# Reading a Binder Interface on a Phytocyanin Domain

The target is a phytocyanin domain-containing protein from the plant Mikania micrantha, and the sequence used here may be one domain of it. Every structure and every binding outcome below is computed, not measured, so whether any of these designs really binds is unknown.

Target sequence: MAYVKLNFVVITTIMMAYMHFPTMMAATAYVFGGAYKWTLPPIPNFYKEWTKEKKFFTFDRYYIWFKKKEHTFAEVESKKAYDTCNATTALYVVDDPGGLVITLKEVGVYYFFCTLHCKEGHKVSIEVN

## The site and the starting contacts

The binder is an 84-residue miniprotein. The target offers it strand residues Leu91 to Val94 and Leu100 to Leu104, bordered by loops around Pro97 and from Lys105 to Val109. This surface mixes greasy side chains, exposed strand backbone and acidic residues such as Glu75, Glu77 and Glu106.

Starting binder: GLLAQYEYEAKSSKEISALIRFAFELRKEFAEEKGVPLEKISIDIIMGKKDPFKRTIQIHSEEAMTEEEAEKLGKKLLEKVENQ

The predicted pose of the binder on its target:
């Protein structure tokens, strides 16, 4: 008997909210490293493997979680700086995340690493389509 | 939903780092003051490739923050970065 009270306006509003809100929040949000989060990888290619099977699009959101003072989060502009773990030209270095959220608005490859553990594989590249 | 949006052009990598640090500080301060969960408030830093020193700052919330509160928070953020 309670289900008969819903009308098209309410149903349309609920569907629009679901299509708009859950898709933007659930389908486009990632945690770097998933449940492992942003930390010293258990194997050198862990973050590379984490990116496999995923497709990243413009305006996807990325959560970076790590304990204060245990890691850093830096972005560099070039593959060369990324491959050599060279933070001299980093766009930023964060050492106290508080729950860092970034959005990547343009297509291309973005390069991130921990300045402390990059050579141990604490790095990730994101190809945005 | 999106409550406020700001454009910021950093003069250096230190200013980008300060922007990010102050965004998290102010988000935490607001959440503690209002007694709302941190996950209900988001200050997103939008990154690009073509102009990596330009950042778009978006403040998002569902029912934990008003548009007026978001504007005050965003203006406070930009003032703190500019006074760095």
């Amino acid at each position: 008997m309670a289900y008969v009270k819903l009308n098209f306006v309410v149903i349309t509003t609920i569907m629009m909210a679901y299509m708009h809100f859950p898709t933007m929040m659930a389908a486009t949000a990632y945690v770097f490293g998933g449940a492992y989060k942003w930390t010293l990888p258990p194997i050198p290619n862990f973050y590379k493997e984490w990116t496999k099977e995923k497709k990243f699009f413009t305006f996807d959101r990325y959560y970076i979680w790590f304990k204060k003072k245990e890691h850093t989060f830096a972005e560099v502009e070039s593959k060369k700086a990324y491959d050599t773990c060279n933070a001299t030209t980093a766009l930023y270095v964060v050492d106290d995340p508080g729950g860092l959220v970034i959005t990547l608005k343009e297509v291309g490859v973005y390069y991130f690493f921990c300045t402390l553990h990059c050579k141990e594989g604490h790095k990730v590249s994101i190809e945005v389509n | 939903g999106l409550l406020a949006q700001y454009e910021y052009e950093a003069k250096s990598s230190k200013e980008i780092s300060a922007l990010i640090r102050f965004a998290f500080e102010l988000r935490k301060e607001f959440a503690e003051e209002k007694g709302v969960p941190l996950e209900k408030i988001s200050i997103d830093i939008i990154m690009g490739k073509k102009d990596p020193f330009k950042r778009t700052i978006q403040i998002h919330s569902e029912e934990a923050m008003t548009e007026e509160e978001a504007e005050k928070l965003g203006k406070k953020l930009l003032e703190k970065v500019e006074n760095q």

In the modelled complex, the binder's helix 1 sets Ile16, Ile20 and Phe24 against the target's Tyr92, Val94, Pro97 and Leu100. Its strand 2 pairs backbone to backbone with the target's Thr103 and Lys105. The loop after that strand holds the target's Glu106 through the backbones of Lys49 and Lys50, and rests Pro52 and Phe53 on Leu91.

Each trial changes the best design so far, called the reference. Mutations are carried forward only when a trial replaces it.

## Helix 1 and the Lys49 loop

Q: Trial 1 makes F24Y + K49R, one on helix 1 and one in the loop after strand 2. How does binding respond?

A: Predicted affinity stays about level, and the reference is unchanged. Tyr24 still sits against the target's Pro97, as Phe24 does. Arg49 keeps its backbone hydrogen bond to Glu106, its side-chain bond to the backbone of Val109 and its contact with Tyr110. Both swaps preserve character, aromatic for aromatic and positive for positive, which probably explains the small effect.

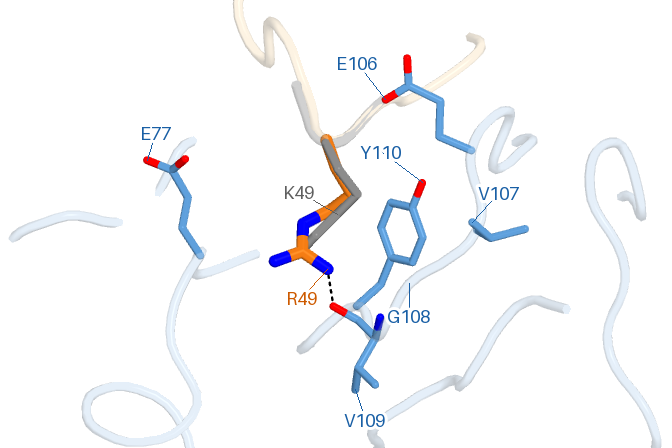
K49R in close-up, with the old side chain in gray, the new one in orange, and target residues including Glu106, Val109 and Tyr110 in blue. Each close-up shows one of several predicted models, with close polar atoms joined by dashes; the discussion ignores those that don't recur across predictions.

Q: Trial 2 makes F24Y + R27H + I45E + K50I, spread over helix 1, strand 2 and the loop. What happens to the complex?

A: The model predicts a large loss, and the reference stays. It finds no arrangement it trusts, so there are no new contacts to read. In the reference, Phe24 meets Pro97 and Gly99, Ile45 pairs with the backbone of Thr103, Lys50 lies along Glu106, and Arg27 has no steady contact. Losing the positive charge of Lys50 beside acidic Glu106 may contribute, but four mutations arrive together and none can be singled out.

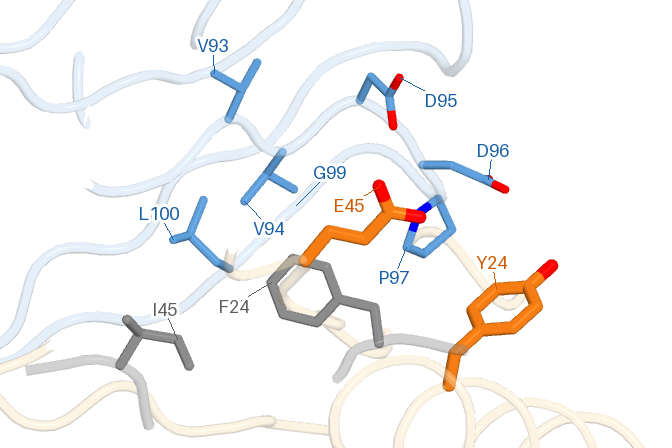
F24Y and I45E in close-up, with the target's Val94, Pro97, Gly99 and Leu100 among the residues drawn.

Q: Trial 3 makes S13G + I16Y + K49T + F53Q, two on helix 1 and two in the loop. Does the design still hold on?

A: It is far less likely to bind, by the model, and the reference stays. Again the predicted placement is too uncertain to interpret. At stake are Ser13 and Phe53 against the target's Leu91, Ile16 against Tyr92, and the hold of Lys49 on Glu106, Val109 and Tyr110. Polar Gln53 is probably a poorer partner for greasy Leu91 than phenylalanine, though this trial cannot isolate it.

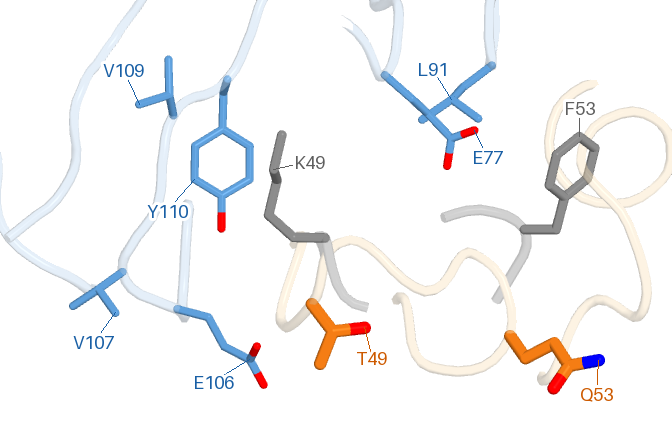
K49T and F53Q in close-up, with the target's Leu91, Glu106, Val109 and Tyr110 among the residues drawn.

Q: Trial 4 makes S17Q + P52R + E79K, on helix 1, in the loop and on helix 2. Which way does the prediction move?

A: Hardly at all: predicted affinity is about the same, and the reference stays. Gln17 keeps the side-chain hydrogen bond to the backbone of Val93 that Ser17 makes. Arg52 gives up Leu91 but forms a salt bridge with the target's Glu77. Lys79, like Glu79, has no steady contact. The binder also shifts, and Phe53 leaves Leu91. The new charge pair may be offset by that lost greasy contact.

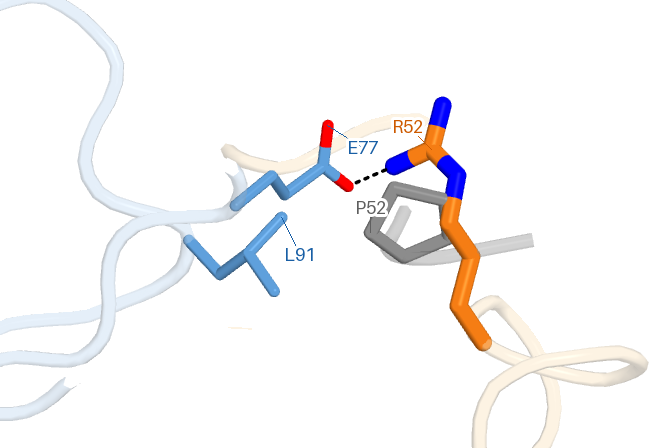
P52R in close-up, with the target's Glu77 and Leu91.

## Strand 2 and the binder's first strand

Q: Trial 5 makes S13K + K28E + I41V + M47E, two on helix 1 and two on strand 2. What do these do together?

A: They bring a predicted gain, and all four enter the new reference. Lys13 stays against Leu91 and adds a salt bridge with Glu77 and a side-chain hydrogen bond to the backbone of Thr89. That pairing of opposite charges is a likely contributor, though not an isolated one. Glu47 keeps its strand pairing with Thr103 and Lys105, but gives up Tyr92 and Ile102 and lies near like-charged Glu75. Glu28 similarly nears Asp96, and Val41 only grazes Gly98. These last changes do not explain a gain.

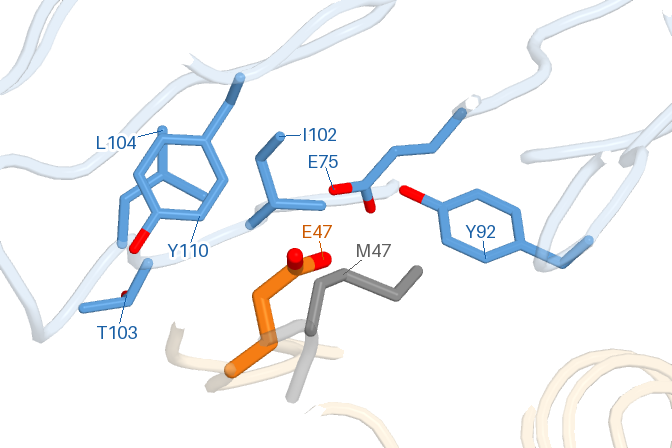
M47E in close-up, with the target's Glu75, Tyr92, Ile102, Leu104 and Tyr110 among the residues drawn.

Q: Trial 6 makes Q5K + K50E, on the first strand and in the loop. Is the binder helped or hurt?

A: The pair is expected to hurt, and the reference stays. Glu50 keeps the backbone hydrogen bond to the target's Glu106, but its side chain now sets negative charge beside negative charge, a plausible source of the loss. Lys5 has no steady contact, where Gln5 had a light one with Val9. Phe24 also loses Pro97.

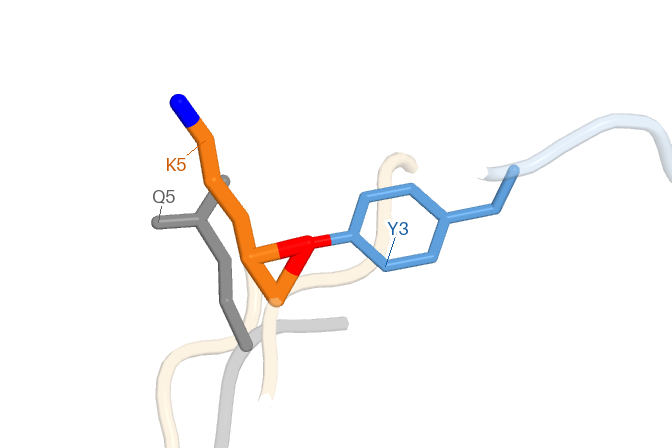
Q5K in close-up, with the old binder laid onto the new pose and the target's Tyr3 drawn.

Q: Trial 7 makes E7D + Y8L + A70F, two on the first strand and one on helix 2. How does this edge of the binder fare?

A: There is a predicted loss, and the reference stays, even though contacts increase. Asp7 pairs through its backbone with the target's Lys5 and hydrogen-bonds Asn7, Leu8 reaches Val4, and Phe70 covers Leu6, Asn7 and Phe8. None of the three original residues has a steady contact. The contacts do not explain the loss, a reminder that more touching need not mean better predicted binding.

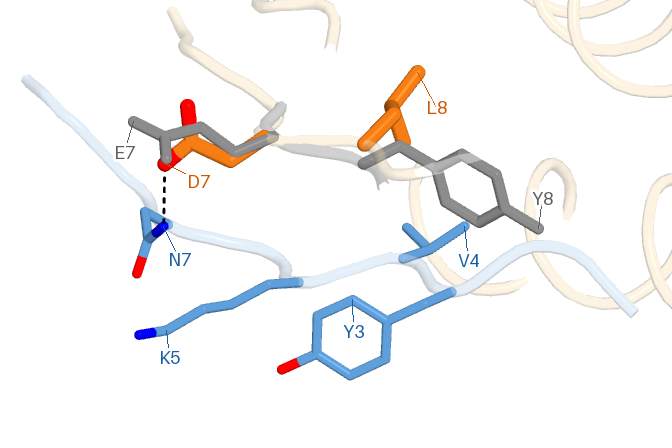
E7D and Y8L in close-up, with the target's Tyr3, Val4, Lys5 and Asn7.

Q: Trial 8 makes K11V + S17W + I43D + I45L, reaching from the loop before helix 1 to strand 2. Can the interface absorb them?

A: Not according to the model, which predicts a large loss; the reference stays. No dependable pose emerges. In the reference, Ser17 lies lightly along Leu91, Tyr92 and Val93, while Ile43 and Ile45 pair by backbone with the target's strand at Val101 and Thr103. Lys11 has no steady contact. Tryptophan is much bulkier than serine and may not fit at position 17, but the other mutations could matter as much.

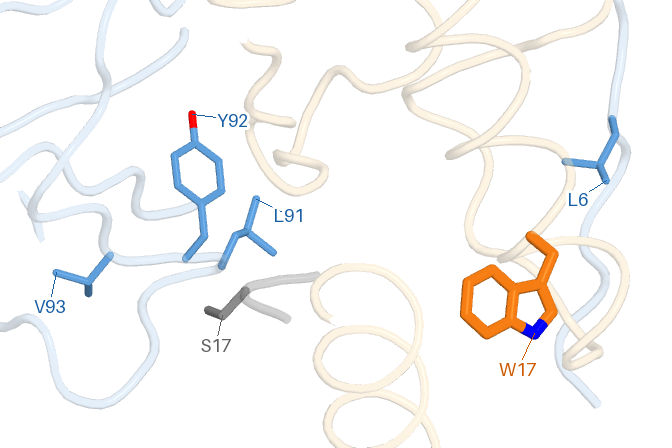
S17W in close-up, with the variant laid onto the earlier design's pose and the target's Leu6, Leu91, Tyr92 and Val93 drawn.

Q: Trial 9 makes Q5N + Y6F + S17Q, two on the first strand and one on helix 1. What changes now?

A: Predicted affinity increases, and all three mutations join the new reference. Gln17 makes a side-chain hydrogen bond to the backbone of Val93, where Ser17 only brushes past in this pose. Its longer polar side chain plausibly helps, although the same swap came with no gain in trial 4. Asn5 settles against the target's Val9 and Phe6 against its Leu6. On strand 2, Ile45 also gains Leu100 and Ile102.

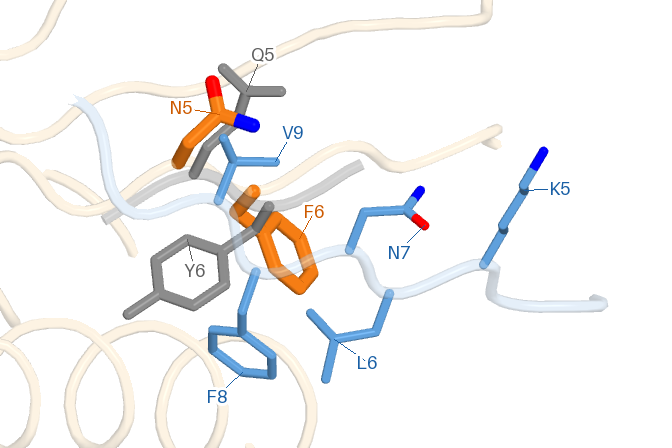
Q5N and Y6F in close-up, with the target's Lys5, Leu6, Asn7, Phe8 and Val9.

## The loop after strand 2

Q: Trial 10 makes L3F + K49P, near the binder's start and in the loop. Does the loop keep its grip?

A: The model predicts a loss, and the reference stays. Pro49 still contacts Glu106 and Tyr110, but both of the hydrogen bonds of Lys49 are gone: the backbone one to Glu106 and the side-chain one to the backbone of Val109. Proline's side chain is uncharged and cannot hydrogen-bond, which likely matters here. Phe3 also loses the contact Leu3 has with the target's Ile11.

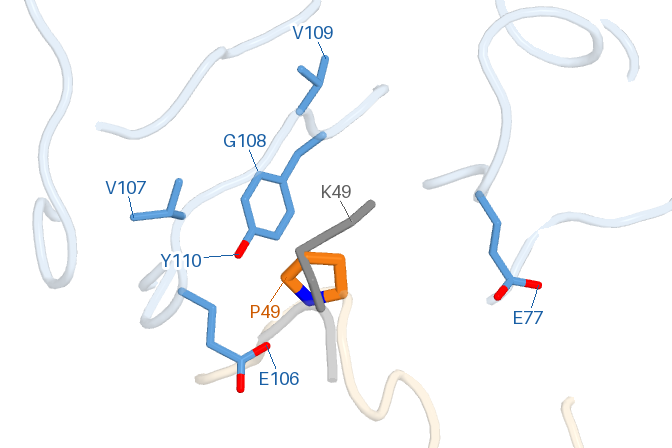
K49P in close-up, with the target's Glu106, Gly108, Val109 and Tyr110 among the residues drawn.

Q: Trial 11 makes D51E + H60R, in the loop and on strand 3. Do residues with no steady contact matter?

A: Together they give a predicted gain, and both are carried into the new reference. Glu51 merely skims Glu106, and Arg60 lies near the target's like-charged Arg61. Nearby, Lys49 gains contact with Gly108 and Val109, while the binder's Arg55 loses a salt bridge with Glu75. The contacts leave the improvement largely unexplained.

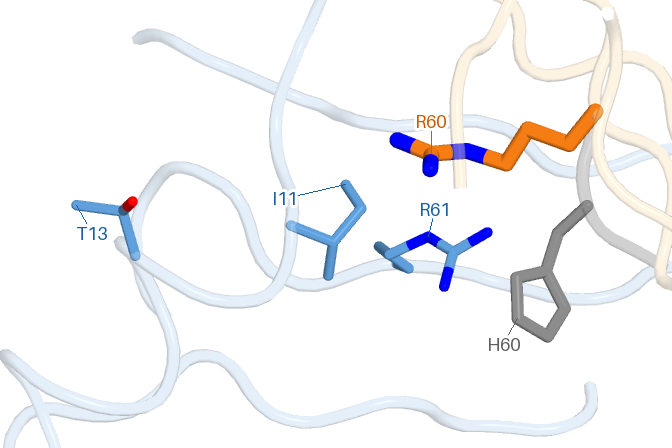
H60R in close-up, with the target's Ile11, Thr13 and Arg61.

Q: Trial 12 makes Q17K + K50L + F53W + E82D, on helix 1, in the loop and on helix 2. What becomes of binding?

A: Predicted affinity decreases sharply, and the reference stays. Lys17 rests on Leu91 but loses the hydrogen bond to the backbone of Val93, one probable cost. Leu50 keeps its backbone bond and its contact with Glu106, without lysine's charge. Trp53 loses even the faint touch Phe53 has on Leu91, and position 82 has no steady contact before or after.

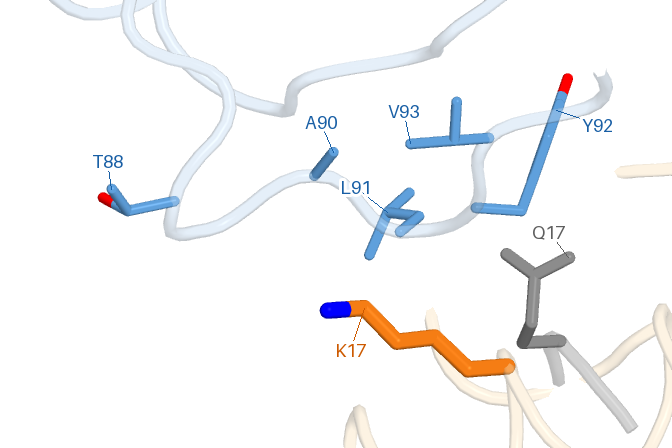
Q17K in close-up, with the target's Leu91, Tyr92 and Val93 among the residues drawn.

## The middle of strand 2 and its neighbours

Q: Trial 13 makes G1S + E47T + G48I + E67N, at the binder's start, on strand 2 and on helix 2. Is this a better fit?

A: The design is less likely to bind, by the model, so the reference stays. Thr47 keeps the strand pairing and Leu104, and adds Tyr110; Ile48 covers Lys105 and Glu106. Elsewhere, Asn67 loses the target's Phe8, Ser1 loses a light touch on Val9 and Ile11, and Lys13 loses its salt bridge with Glu77. That lost charge pair may outweigh the additions.

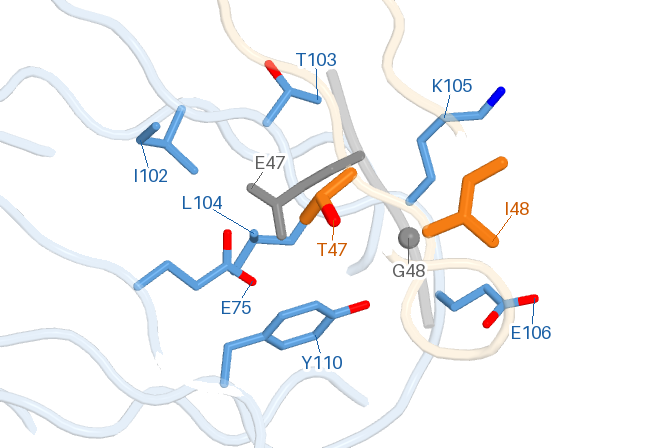
E47T and G48I in close-up, with the target's Glu75, Leu104, Lys105, Glu106 and Tyr110 among the residues drawn.

Q: Trial 14 makes G1L + N5Y + E7V + F24Y, mostly at the first strand, with one on helix 1. How does the prediction shift?

A: It shifts to a large predicted loss, and the reference stays. Phe24 nestles against Val94, Pro97 and Leu100, whereas Tyr24 only skims Leu100. The added polar group may suit this greasy patch less well, though trial 1 tolerated the same swap in another context. Tyr5 trades Asn7 for Val9, and Leu1 and Val7 have no steady contact.

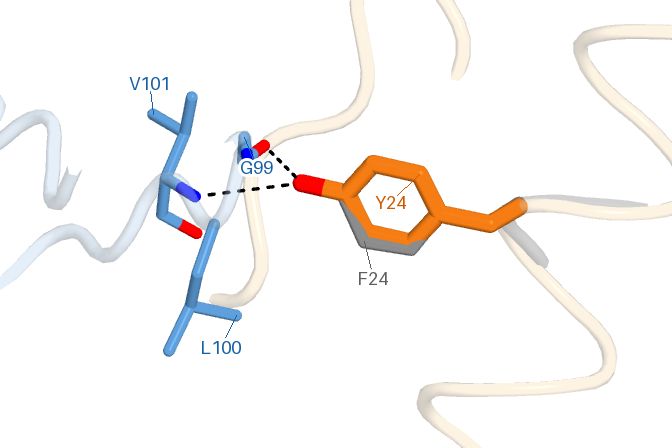
F24Y in close-up, with the old binder laid onto the new pose and the target's Gly99, Leu100 and Val101 drawn.

Q: Trial 15 makes N5E + K13V + I45Y, on the first strand, helix 1 and strand 2. Which contacts survive?

A: Too few, it seems: the model predicts a large loss, and the reference stays. Val13 keeps Leu91 but not the salt bridge with Glu77 or the bond to Thr89, since it has neither charge nor a polar group to offer. Tyr45 keeps the backbone pairing with Val101 and Thr103 but loses Leu100 and Ile102. Glu5 hydrogen-bonds the target's Asn7.

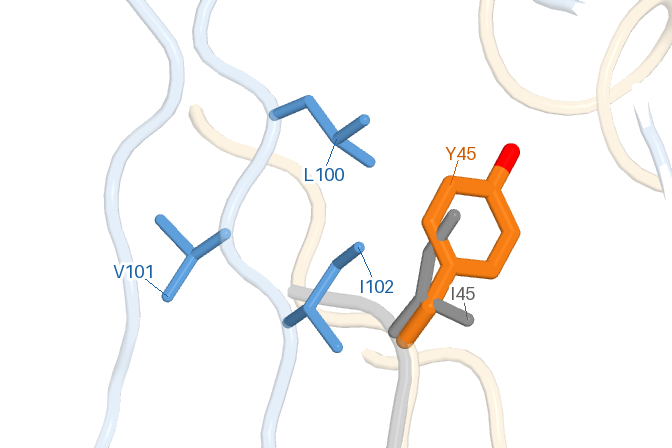
I45Y in close-up, with the target's Leu100, Val101 and Ile102.

Q: Trial 16 makes Y8G + D44N + E47F, on the first strand and strand 2. Does a large aromatic at position 47 pay?

A: Not in this company: the trio is expected to hurt badly, and the reference stays. Phe47 keeps its pairing and touches Glu75, Ile102, Leu104, Tyr110 and Phe112, far more than Glu47 does. Asn44 swaps a salt bridge with the target's Arg61 for a hydrogen bond to Thr103. Gly8 loses Ala2, and Lys13 loses Glu77. The contacts do not settle which change costs most.

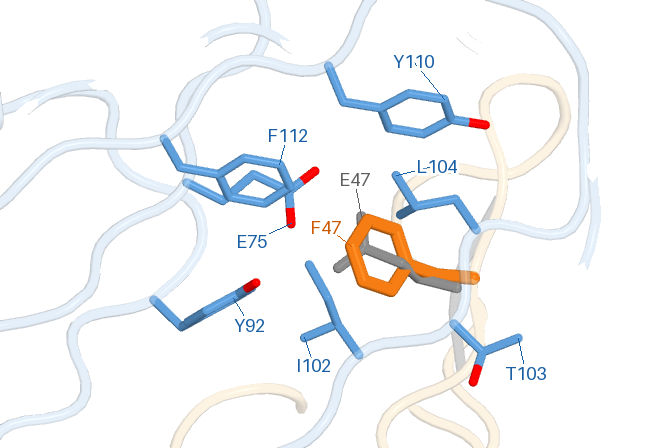
E47F in close-up, with the target's Glu75, Ile102, Leu104, Tyr110 and Phe112 among the residues drawn.

Q: Trial 17 makes Q17L + I45V + E47Q + E82L, on helix 1, strand 2 and helix 2. What does the model say?

A: It says much weaker binding, so the reference stays. Leu17 cannot hydrogen-bond through its side chain, so the link to the backbone of Val93 disappears, a likely part of the cost. Val45 keeps Ile102 but loses Leu100. Gln47 hydrogen-bonds Glu75 instead of crowding it with like charge, yet that does not rescue the set. Leu82 has no steady contact.

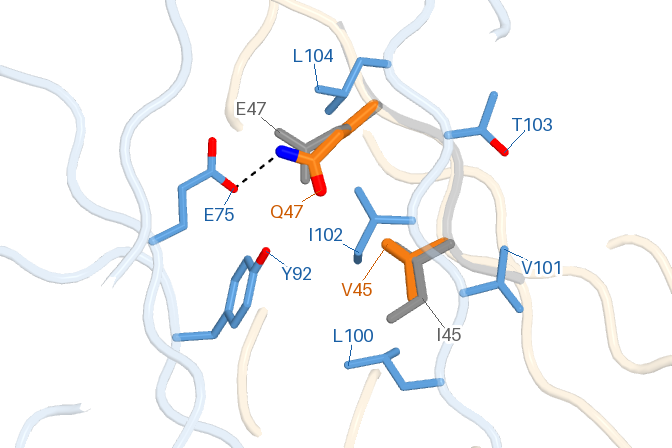
E47Q and I45V in close-up, with the target's Glu75, Leu100, Ile102 and Leu104 among the residues drawn.

## The binder's edge and the Pro52 loop

Q: Trial 18 makes L2M + E7R + E9M + F53Y, three near the binder's start and one in the loop. How sensitive are these places?

A: Barely sensitive, as a set: predicted affinity is about the same, and the reference stays. Met2 loses the target's Phe8, while Arg7 and Met9 replace glutamates that had only slight contacts. Tyr53 lightly meets Glu77 and Leu91, much as Phe53 meets Leu91. With so little contact to lose, a small effect is unsurprising.

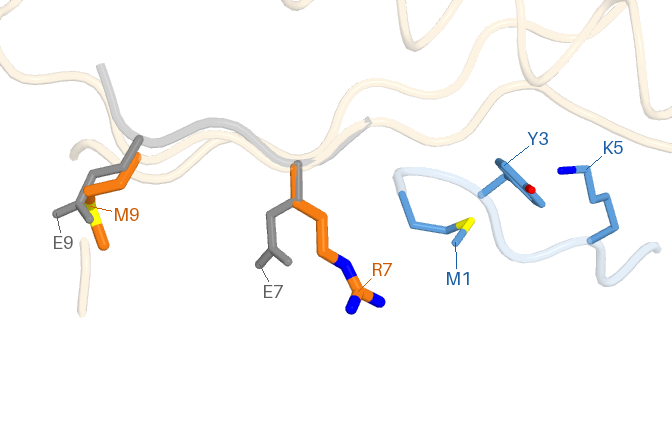
E7R and E9M in close-up, with the target's Met1, Tyr3 and Lys5.

Q: Trial 19 makes V36I + P37D + D44N + P52R, in the loop before strand 2, on that strand and in the loop after it. Where does this leave the design?

A: With a predicted gain, and all four mutations enter the reference. Arg52 forms a salt bridge with Glu77, which Pro52 only grazes; opposite charges make this a reasonable contributor. Asn44 gives up Arg61, hydrogen-bonds Thr103 and stays on Val101. Phe53 settles on Leu91 again. Ile36 and Asp37 have no steady contact, so their share is unknown.

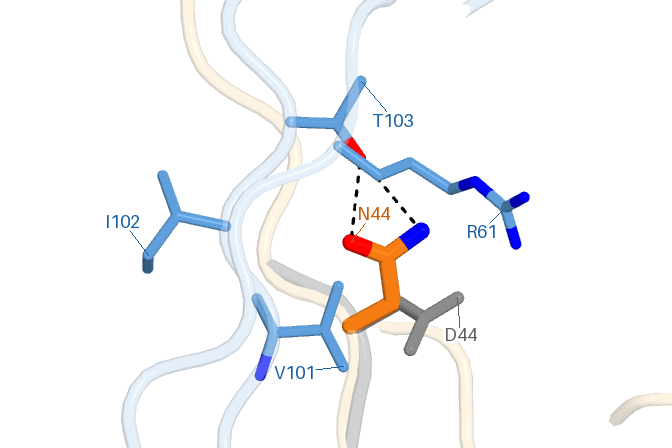
D44N in close-up, with the target's Arg61, Val101, Ile102 and Thr103.

## The whole interface

The design from trial 19 is the overall best, with predicted binding far better than the start. It carries every mutation from trials 5, 9, 11 and 19.

Final binder: GLLANFEYEAKSKKEIQALIRFAFELREEFAEEKGIDLEKVSINIIEGKKERFKRTIQIRSEEAMTEEEAEKLGKKLLEKVENQ

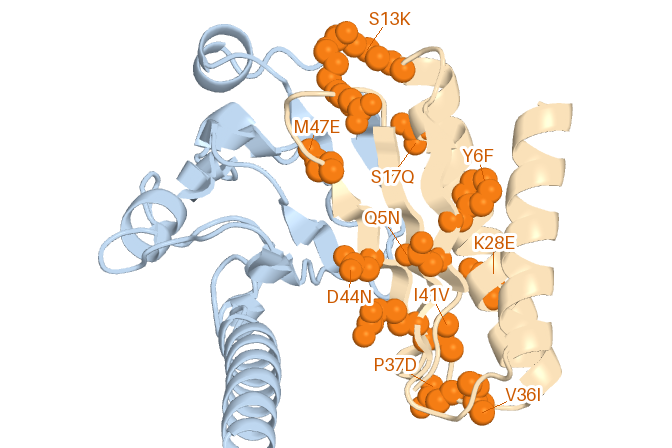
The whole final complex, with the target in pale blue, the binder in pale orange, and the side chains that differ from the start as orange spheres.

## What this target wants from a binder

The predictions favor a greasy helix face: Ile16 and Ile20 on the target's Tyr92, and Phe24 on Pro97 and Leu100. Tyrosine at 24 is tolerated once but appears in two heavy losses, so phenylalanine is the safer choice.

Around that face, they favor side chains that answer the target's polar features. Position 13 suits lysine, near Glu77 and the backbone of Thr89. Position 17 suits glutamine, bonded to the backbone of Val93; lysine, leucine and tryptophan there all come with large losses. Position 52 accepts arginine opposite Glu77, once without effect and once within a gain.

Strand 2 should keep its backbone pairing from Gly99 to Lys105. Isoleucine at 45 fills the space by Leu100 and Ile102, and every replacement tried there falls in a badly losing set. Glutamate at 47 belongs to the best design despite lying near Glu75, and the contacts do not say why.

In the loop, a positive residue at 49 reaches Glu106 and the backbone of Val109, and lysine at 50 suits acidic Glu106. Phenylalanine at 53 sits well on Leu91, with tyrosine tolerated.

What to avoid, as far as the predictions go, is negative charge beside Glu106, proline at 49, and the loss of polar reach at 13 or 17. Extra contact alone is no guide. Most of these mutations were tried in groups, so each lesson is a lead to test singly, not a settled rule.